Q: A loop glutamate in the target, a DUF4351 domain-containing protein from Cyanophyceae, faces both chains of an antibody Fv. What are the sequences?

Target: MRESVIYQDIRESGKAQGREEGRREEAVSLILRLLNRRLGEISSTLSQQIQELSLEQLETLGEALLDFTSLTDLTTWLSEIET

Starting Fv: VH: QVQLQQSGAELVKPGASVKLSCKASGYTFTSHDMYWVKQRPGQGLEWIGEIKPYNDKTNFNEKFKSKATLTVDKSSSTAYMQLSSLTSEDSAVYYCTRDDEENYWGQGTLVTVSA VL: DIQMTQSPASLSVSVGETVTITCRASENIGPLLAWYQQKQGKSPQLLVYANGRLADGVPSRFSGSGSGTQYSLKINSLQSEDFGSYYCQHLVILPLTFGGGTKLEIK

A: The structures and binding outcomes here are all computed, not measured. HC and LC mark heavy- and light-chain residues, numbered sequentially along each chain; unmarked residues are the target's. That glutamate, E41, forms a salt bridge with HC K57. LC CDR3 runs along the E41–S43 loop, while LC CDR1 meets the neighboring helices.

Q: What about LC G to A at position 30, L to M at 32 and V to L at 92?

A: LC G30 grazes T75, LC L32 rests against T45 and L46, and LC V92 hydrogen-bonds to S43 through its backbone while touching L71. Predicted binding is reduced, so the start remains the current lead. No reliable pose emerges; crowding is one possibility.

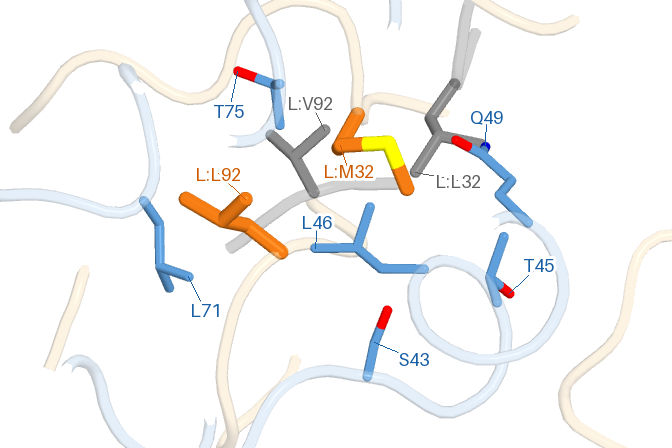
LC V92L and L32M near S43, T45, L46 and L71, with old side chains gray, new ones orange and target residues blue. Only one of the repeated predictions is pictured each time, with dashes for its possible hydrogen bonds; the text counts only contacts that most of the models share.

Q: And HC D to S at position 99, with LC G to D at 30 and L to S at 91?

A: HC D99 hydrogen-bonds to S44, the LC L91 backbone does so to S43, and LC G30 borders T75. The variant underperforms badly in silico and is dropped. Its placement is uncertain, though serine may be too short to reach S44.

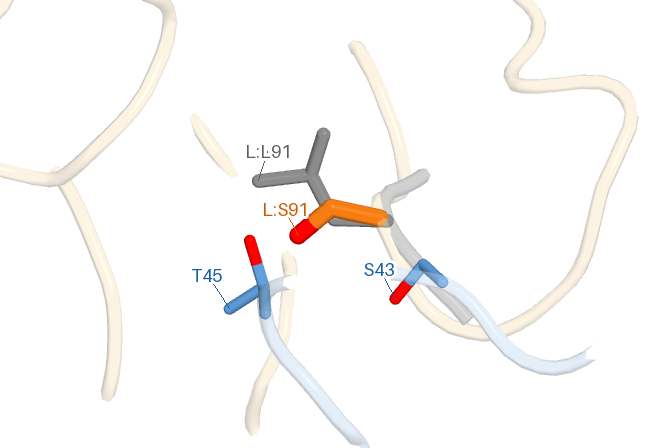
LC L91S beside S43 and T45.

Q: HC H to Y at position 32, with LC N to K at 51 and V to T at 92?

A: Of these, only LC V92 has steady contacts, with S43 and L71. Predicted binding is improved, making this the current lead. LC T92 keeps those contacts and LC K51 brushes Q49. LC E27 gains hydrogen bonds to the L71 and T72 backbone, and LC Y49 gains one to T45. HC E50 no longer sits near the like-charged E41, while LC L32 loses T45. Better polar pairing probably helps, but this variant cannot apportion credit.

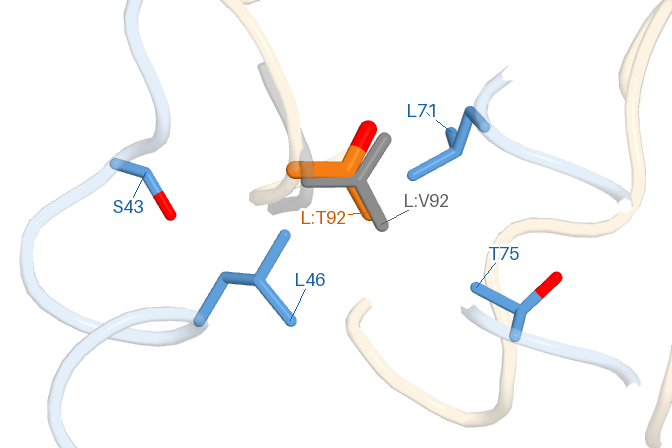
LC V92T near S43, L46, L71 and T75.

Q: HC N to H at position 59, with LC E to L at 27 and Y to N at 49?

A: HC N59 lies against E41, LC E27 bonds to the L71 and T72 backbone, and LC Y49 bonds to T45. The predicted effect is negative, so the lead stands. HC H59 still meets E41, but LC L27 only packs against L71 and LC N49 loses T45. The HC K57 salt bridge disappears and HC E50 nears E41 again. Greasy contact seems a poor substitute for these polar partners.

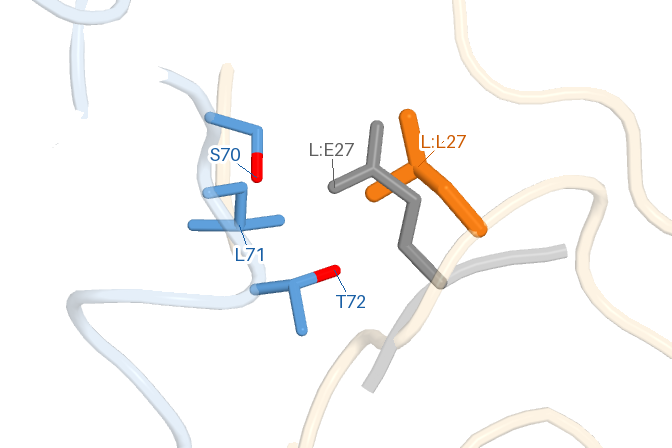
LC E27L beside S70, L71 and T72.

Q: LC L to V at position 33, alone?

A: LC L33 has no lasting target contact. The mutation is predicted to be advantageous and joins the current lead. Valine makes no steady contact either, so contacts don't explain the gain; it may subtly reposition CDR1.

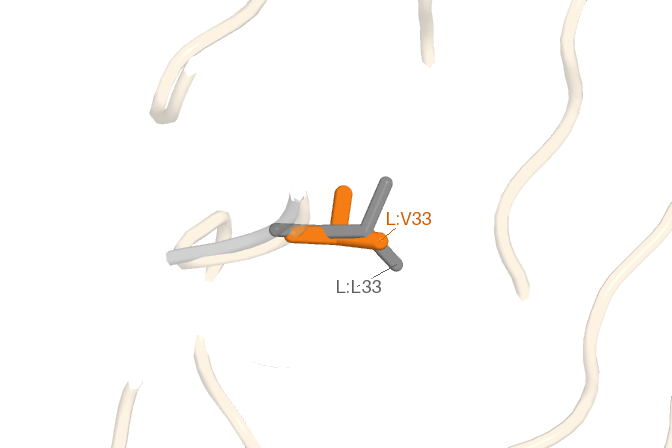
LC L33V, with no target residue close enough to draw.

Q: LC N to Q at position 28, I to L at 29 and T to D at 92?

A: LC N28 hydrogen-bonds to T72 and T75, LC I29 skims L71 and T75, and LC T92 holds S43 and L71. This is expected to be a much weaker binder and is set aside. No dependable pose results; a charge beside the hydrophobic L71 could be costly.

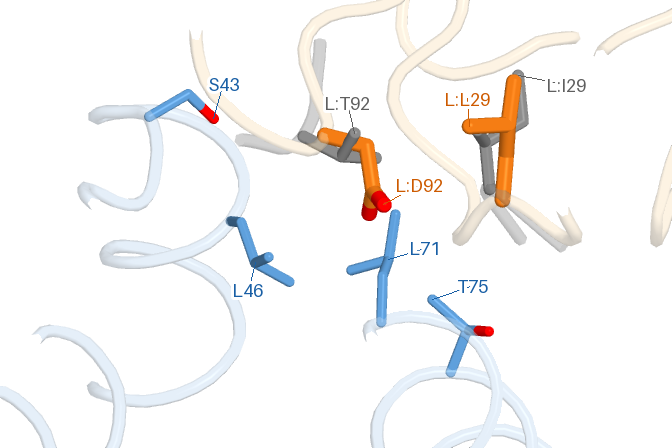
LC T92D and I29L overlaid on the earlier pose, near S43, L71 and T75.

Q: LC L to P at position 91, L to V at 94 and L to Q at 96?

A: LC L91 bonds to S43 and touches T45, LC L94 pairs backbones with E41, and LC L96 rests on S43. Predicted binding is sharply reduced, and the lead stays. The pose is unresolved, but proline might distort a loop that binds through its backbone.

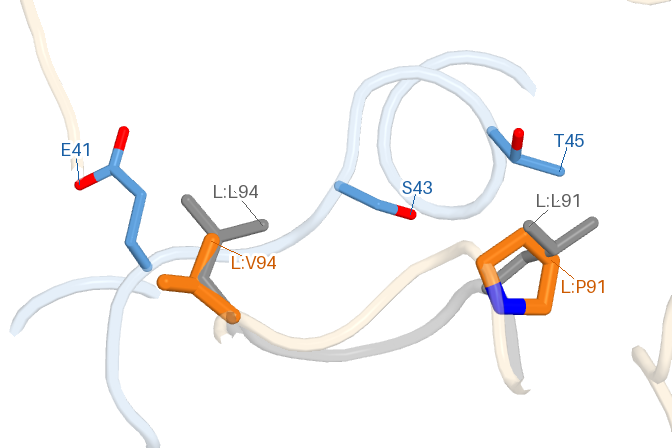
LC L91P and L94V overlaid on the earlier pose, near E41, S43 and T45.

Q: HC E to D at position 102, with LC K to N at 51 and T to V at 92?

A: HC E102 has no steady partner, LC K51 now forms a salt bridge with E82, and LC T92 meets S43 and L71. The predicted effect is strongly negative, so none is kept. There is no trustworthy pose, although asparagine cannot replace lysine's charge.

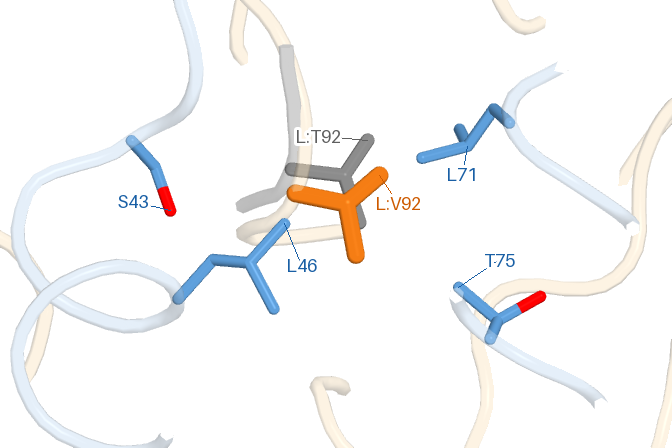
LC T92V near S43, L46, L71 and T75.

Q: LC I to V at position 29, T to V at 92 and I to P at 93?

A: LC I29 lightly touches L71 and T75, LC T92 holds S43 and L71, and LC I93 nestles among E41, I42 and L71. The set is predicted to be very damaging and is discarded. Docking is uncertain; proline may disrupt both the packing and the backbone pairing on either side.

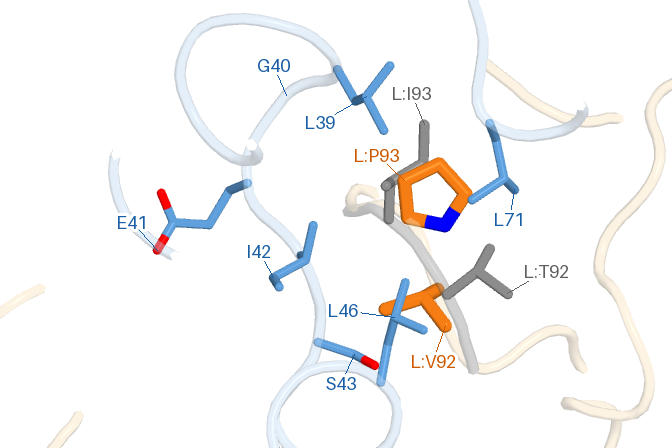
LC T92V and I93P overlaid on the earlier pose, near E41, I42, S43 and L71.

Q: LC E to S at position 27, N to T at 28 and G to D at 30?

A: These CDR1 residues line L71, T72 and T75, the first two through hydrogen bonds. The variant falls far below the lead in predicted binding. It has no settled pose, and shorter side chains may miss their partners.

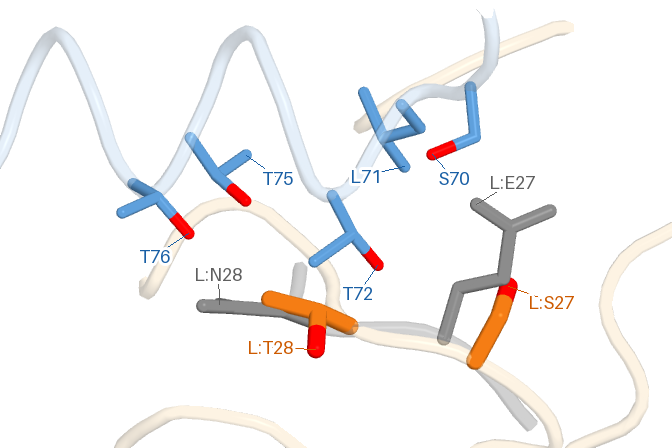
LC N28T and E27S overlaid on the earlier pose, near L71, T72 and T75.

Q: LC E to Y at position 27 and G to T at 30?

A: LC E27 bonds to the L71 and T72 backbone; LC G30 just reaches T75. A much weaker binder is expected, leaving the lead in place. LC Y27 only grazes its partners, and LC T30 skims T75 and S79. LC N28 loses its T72 bond, LC T92 loses L71, and LC I93 trades E41 for L39. New packing by LC I2 and LC N28 apparently cannot compensate.

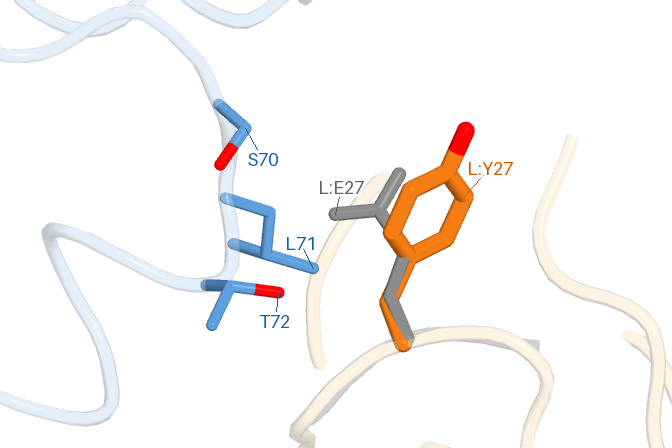
LC E27Y beside S70, L71 and T72.

Q: LC T to V at position 92 by itself?

A: LC T92 bonds to S43 and packs against L71. Predicted binding is greatly reduced, so threonine stays. Valine keeps those contacts, yet LC E27 loses both bonds to the target backbone. Threonine's hydroxyl may help organize CDR1. This mutation alone could account for the earlier setbacks that include it.

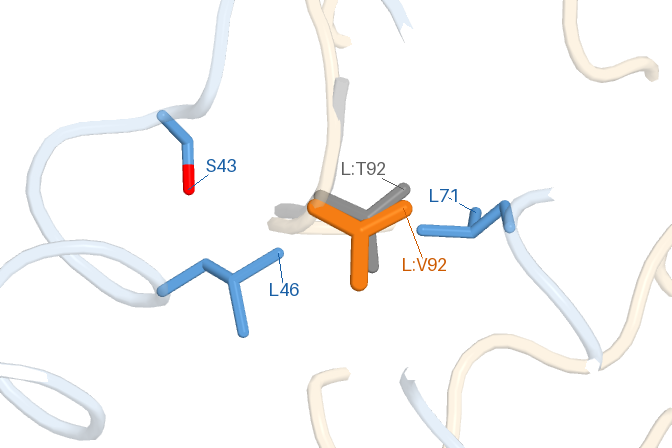
LC T92V near S43, L46 and L71.

Q: LC I to F at position 93?

A: LC I93 fits against E41, I42 and L71. The variant underperforms heavily in silico and is dropped. No convincing pose appears, suggesting that the ring is too bulky for this niche.

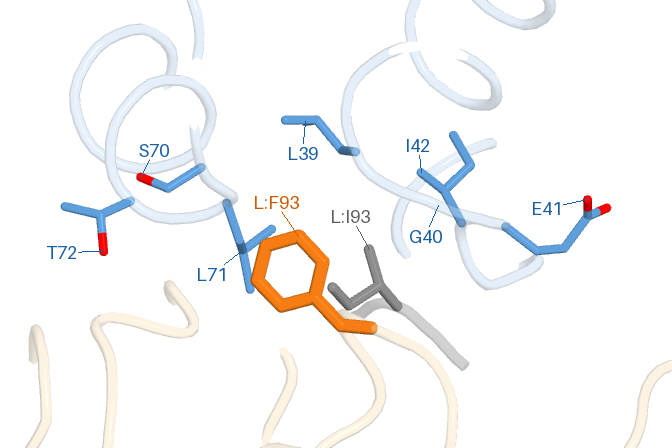
LC I93F overlaid on the earlier pose, near E41, I42 and L71.

Q: LC T to S at position 92?

A: LC T92 again starts against S43 and L71. The mutation is predicted to be highly damaging and is not adopted. Serine preserves those contacts, but the same LC E27 bonds vanish. Since valine has the branch and serine the hydroxyl, the position seems to need both.

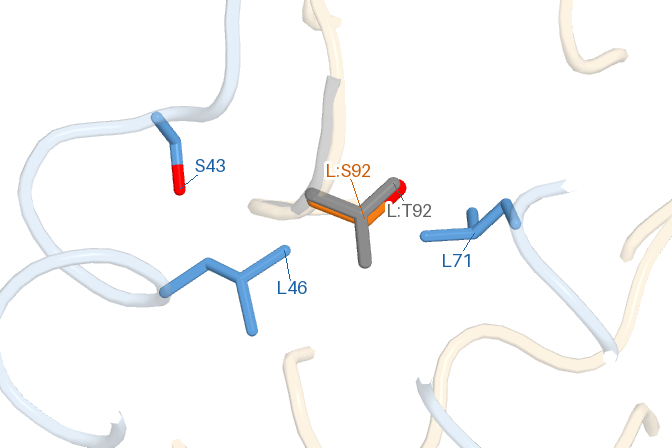
LC T92S near S43, L46 and L71.

Q: LC K to Y at position 51, T to V at 92 and L to G at 94?

A: The original residues engage E82, S43 with L71, and E41, respectively. The predicted effect is severely negative, and the lead holds. With no credible pose and LC V92 already costly alone, the other two mutations cannot be judged.

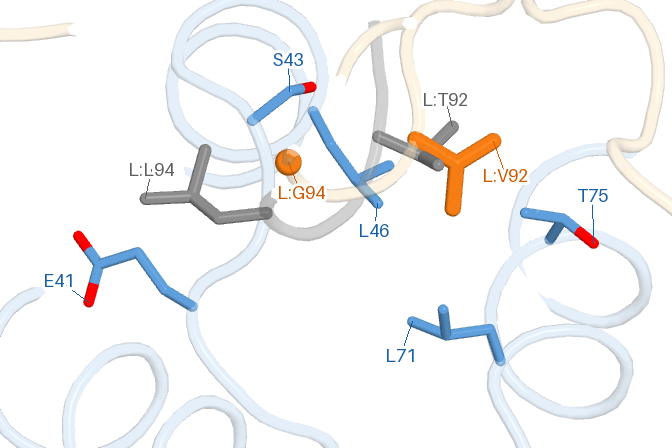
LC T92V and L94G near E41, S43 and L71.

Q: LC L to M at position 32 and L to Y at 91?

A: LC L32 touches L46, while LC L91 touches T45 and bonds to S43. Predicted binding drops steeply, so both leucines remain. The complex cannot be placed reliably; tyrosine may crowd the start of the T45 helix.

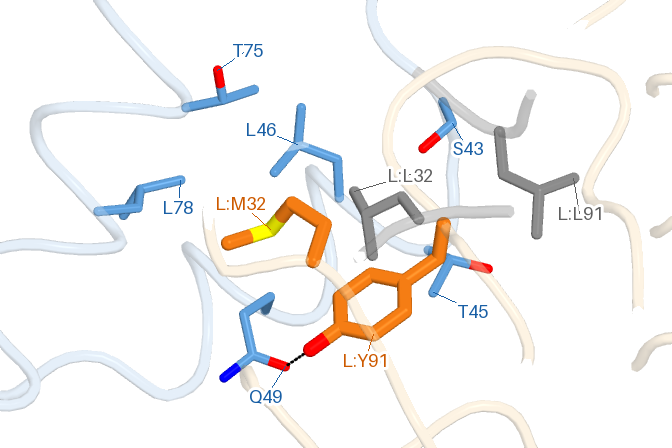
LC L91Y and L32M near S43, T45 and L46.

Q: HC N to G at position 103 and LC P to G at 31?

A: Neither residue has a steady target contact. The variant is expected to be a stronger binder and becomes the current lead. The glycines make no lasting contacts either, but LC L32 regains T45. Added flexibility may let it settle, though neither mutation is isolated.

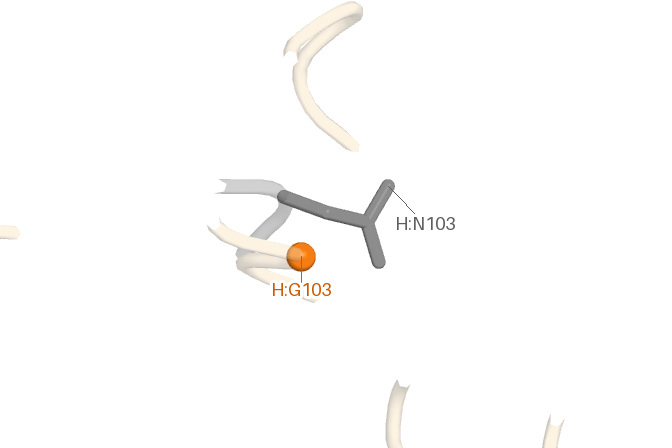
HC N103G, with no target residue close enough to draw.

Q: Which design comes out best overall?

A: That last variant, with a confidently modelled interface and predicted binding far above the start. It carries HC H32Y and N103G, plus LC P31G, L33V, N51K and V92T.

Final Fv: VH: QVQLQQSGAELVKPGASVKLSCKASGYTFTSYDMYWVKQRPGQGLEWIGEIKPYNDKTNFNEKFKSKATLTVDKSSSTAYMQLSSLTSEDSAVYYCTRDDEEGYWGQGTLVTVSA VL: DIQMTQSPASLSVSVGETVTITCRASENIGGLVAWYQQKQGKSPQLLVYAKGRLADGVPSRFSGSGSGTQYSLKINSLQSEDFGSYYCQHLTILPLTFGGGTKLEIK

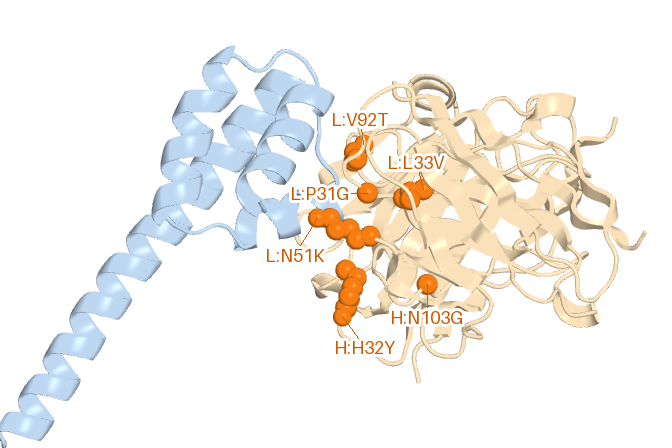
The final complex, target pale blue and binder pale orange, with changed side chains as orange spheres.

Q: What does this target want from a binder?

A: The predictions favor an LC CDR3 that pairs backbones with E41 and S43, with threonine at 92, isoleucine at 93 and leucines at 91, 94 and 96. Single mutations support the first two choices; evidence for the leucines comes from combinations.

Around that core, they favor polar LC E27 and LC N28 along L71, T72 and T75, and hydrophobic LC L32 against T45 and L46. HC K57 and LC K51 complement the acidic E41 and E82, while HC D99 and LC Y49 hydrogen-bond to S44 and T45. Smaller residues just off the interface, notably LC V33, can help.

They disfavor an aromatic ring at LC 93, losing either hydroxyl or branch at LC 92, and changes that break the LC E27 hydrogen bonds. Less certainly, they argue against proline in LC CDR3 and anything larger than glycine at LC 30.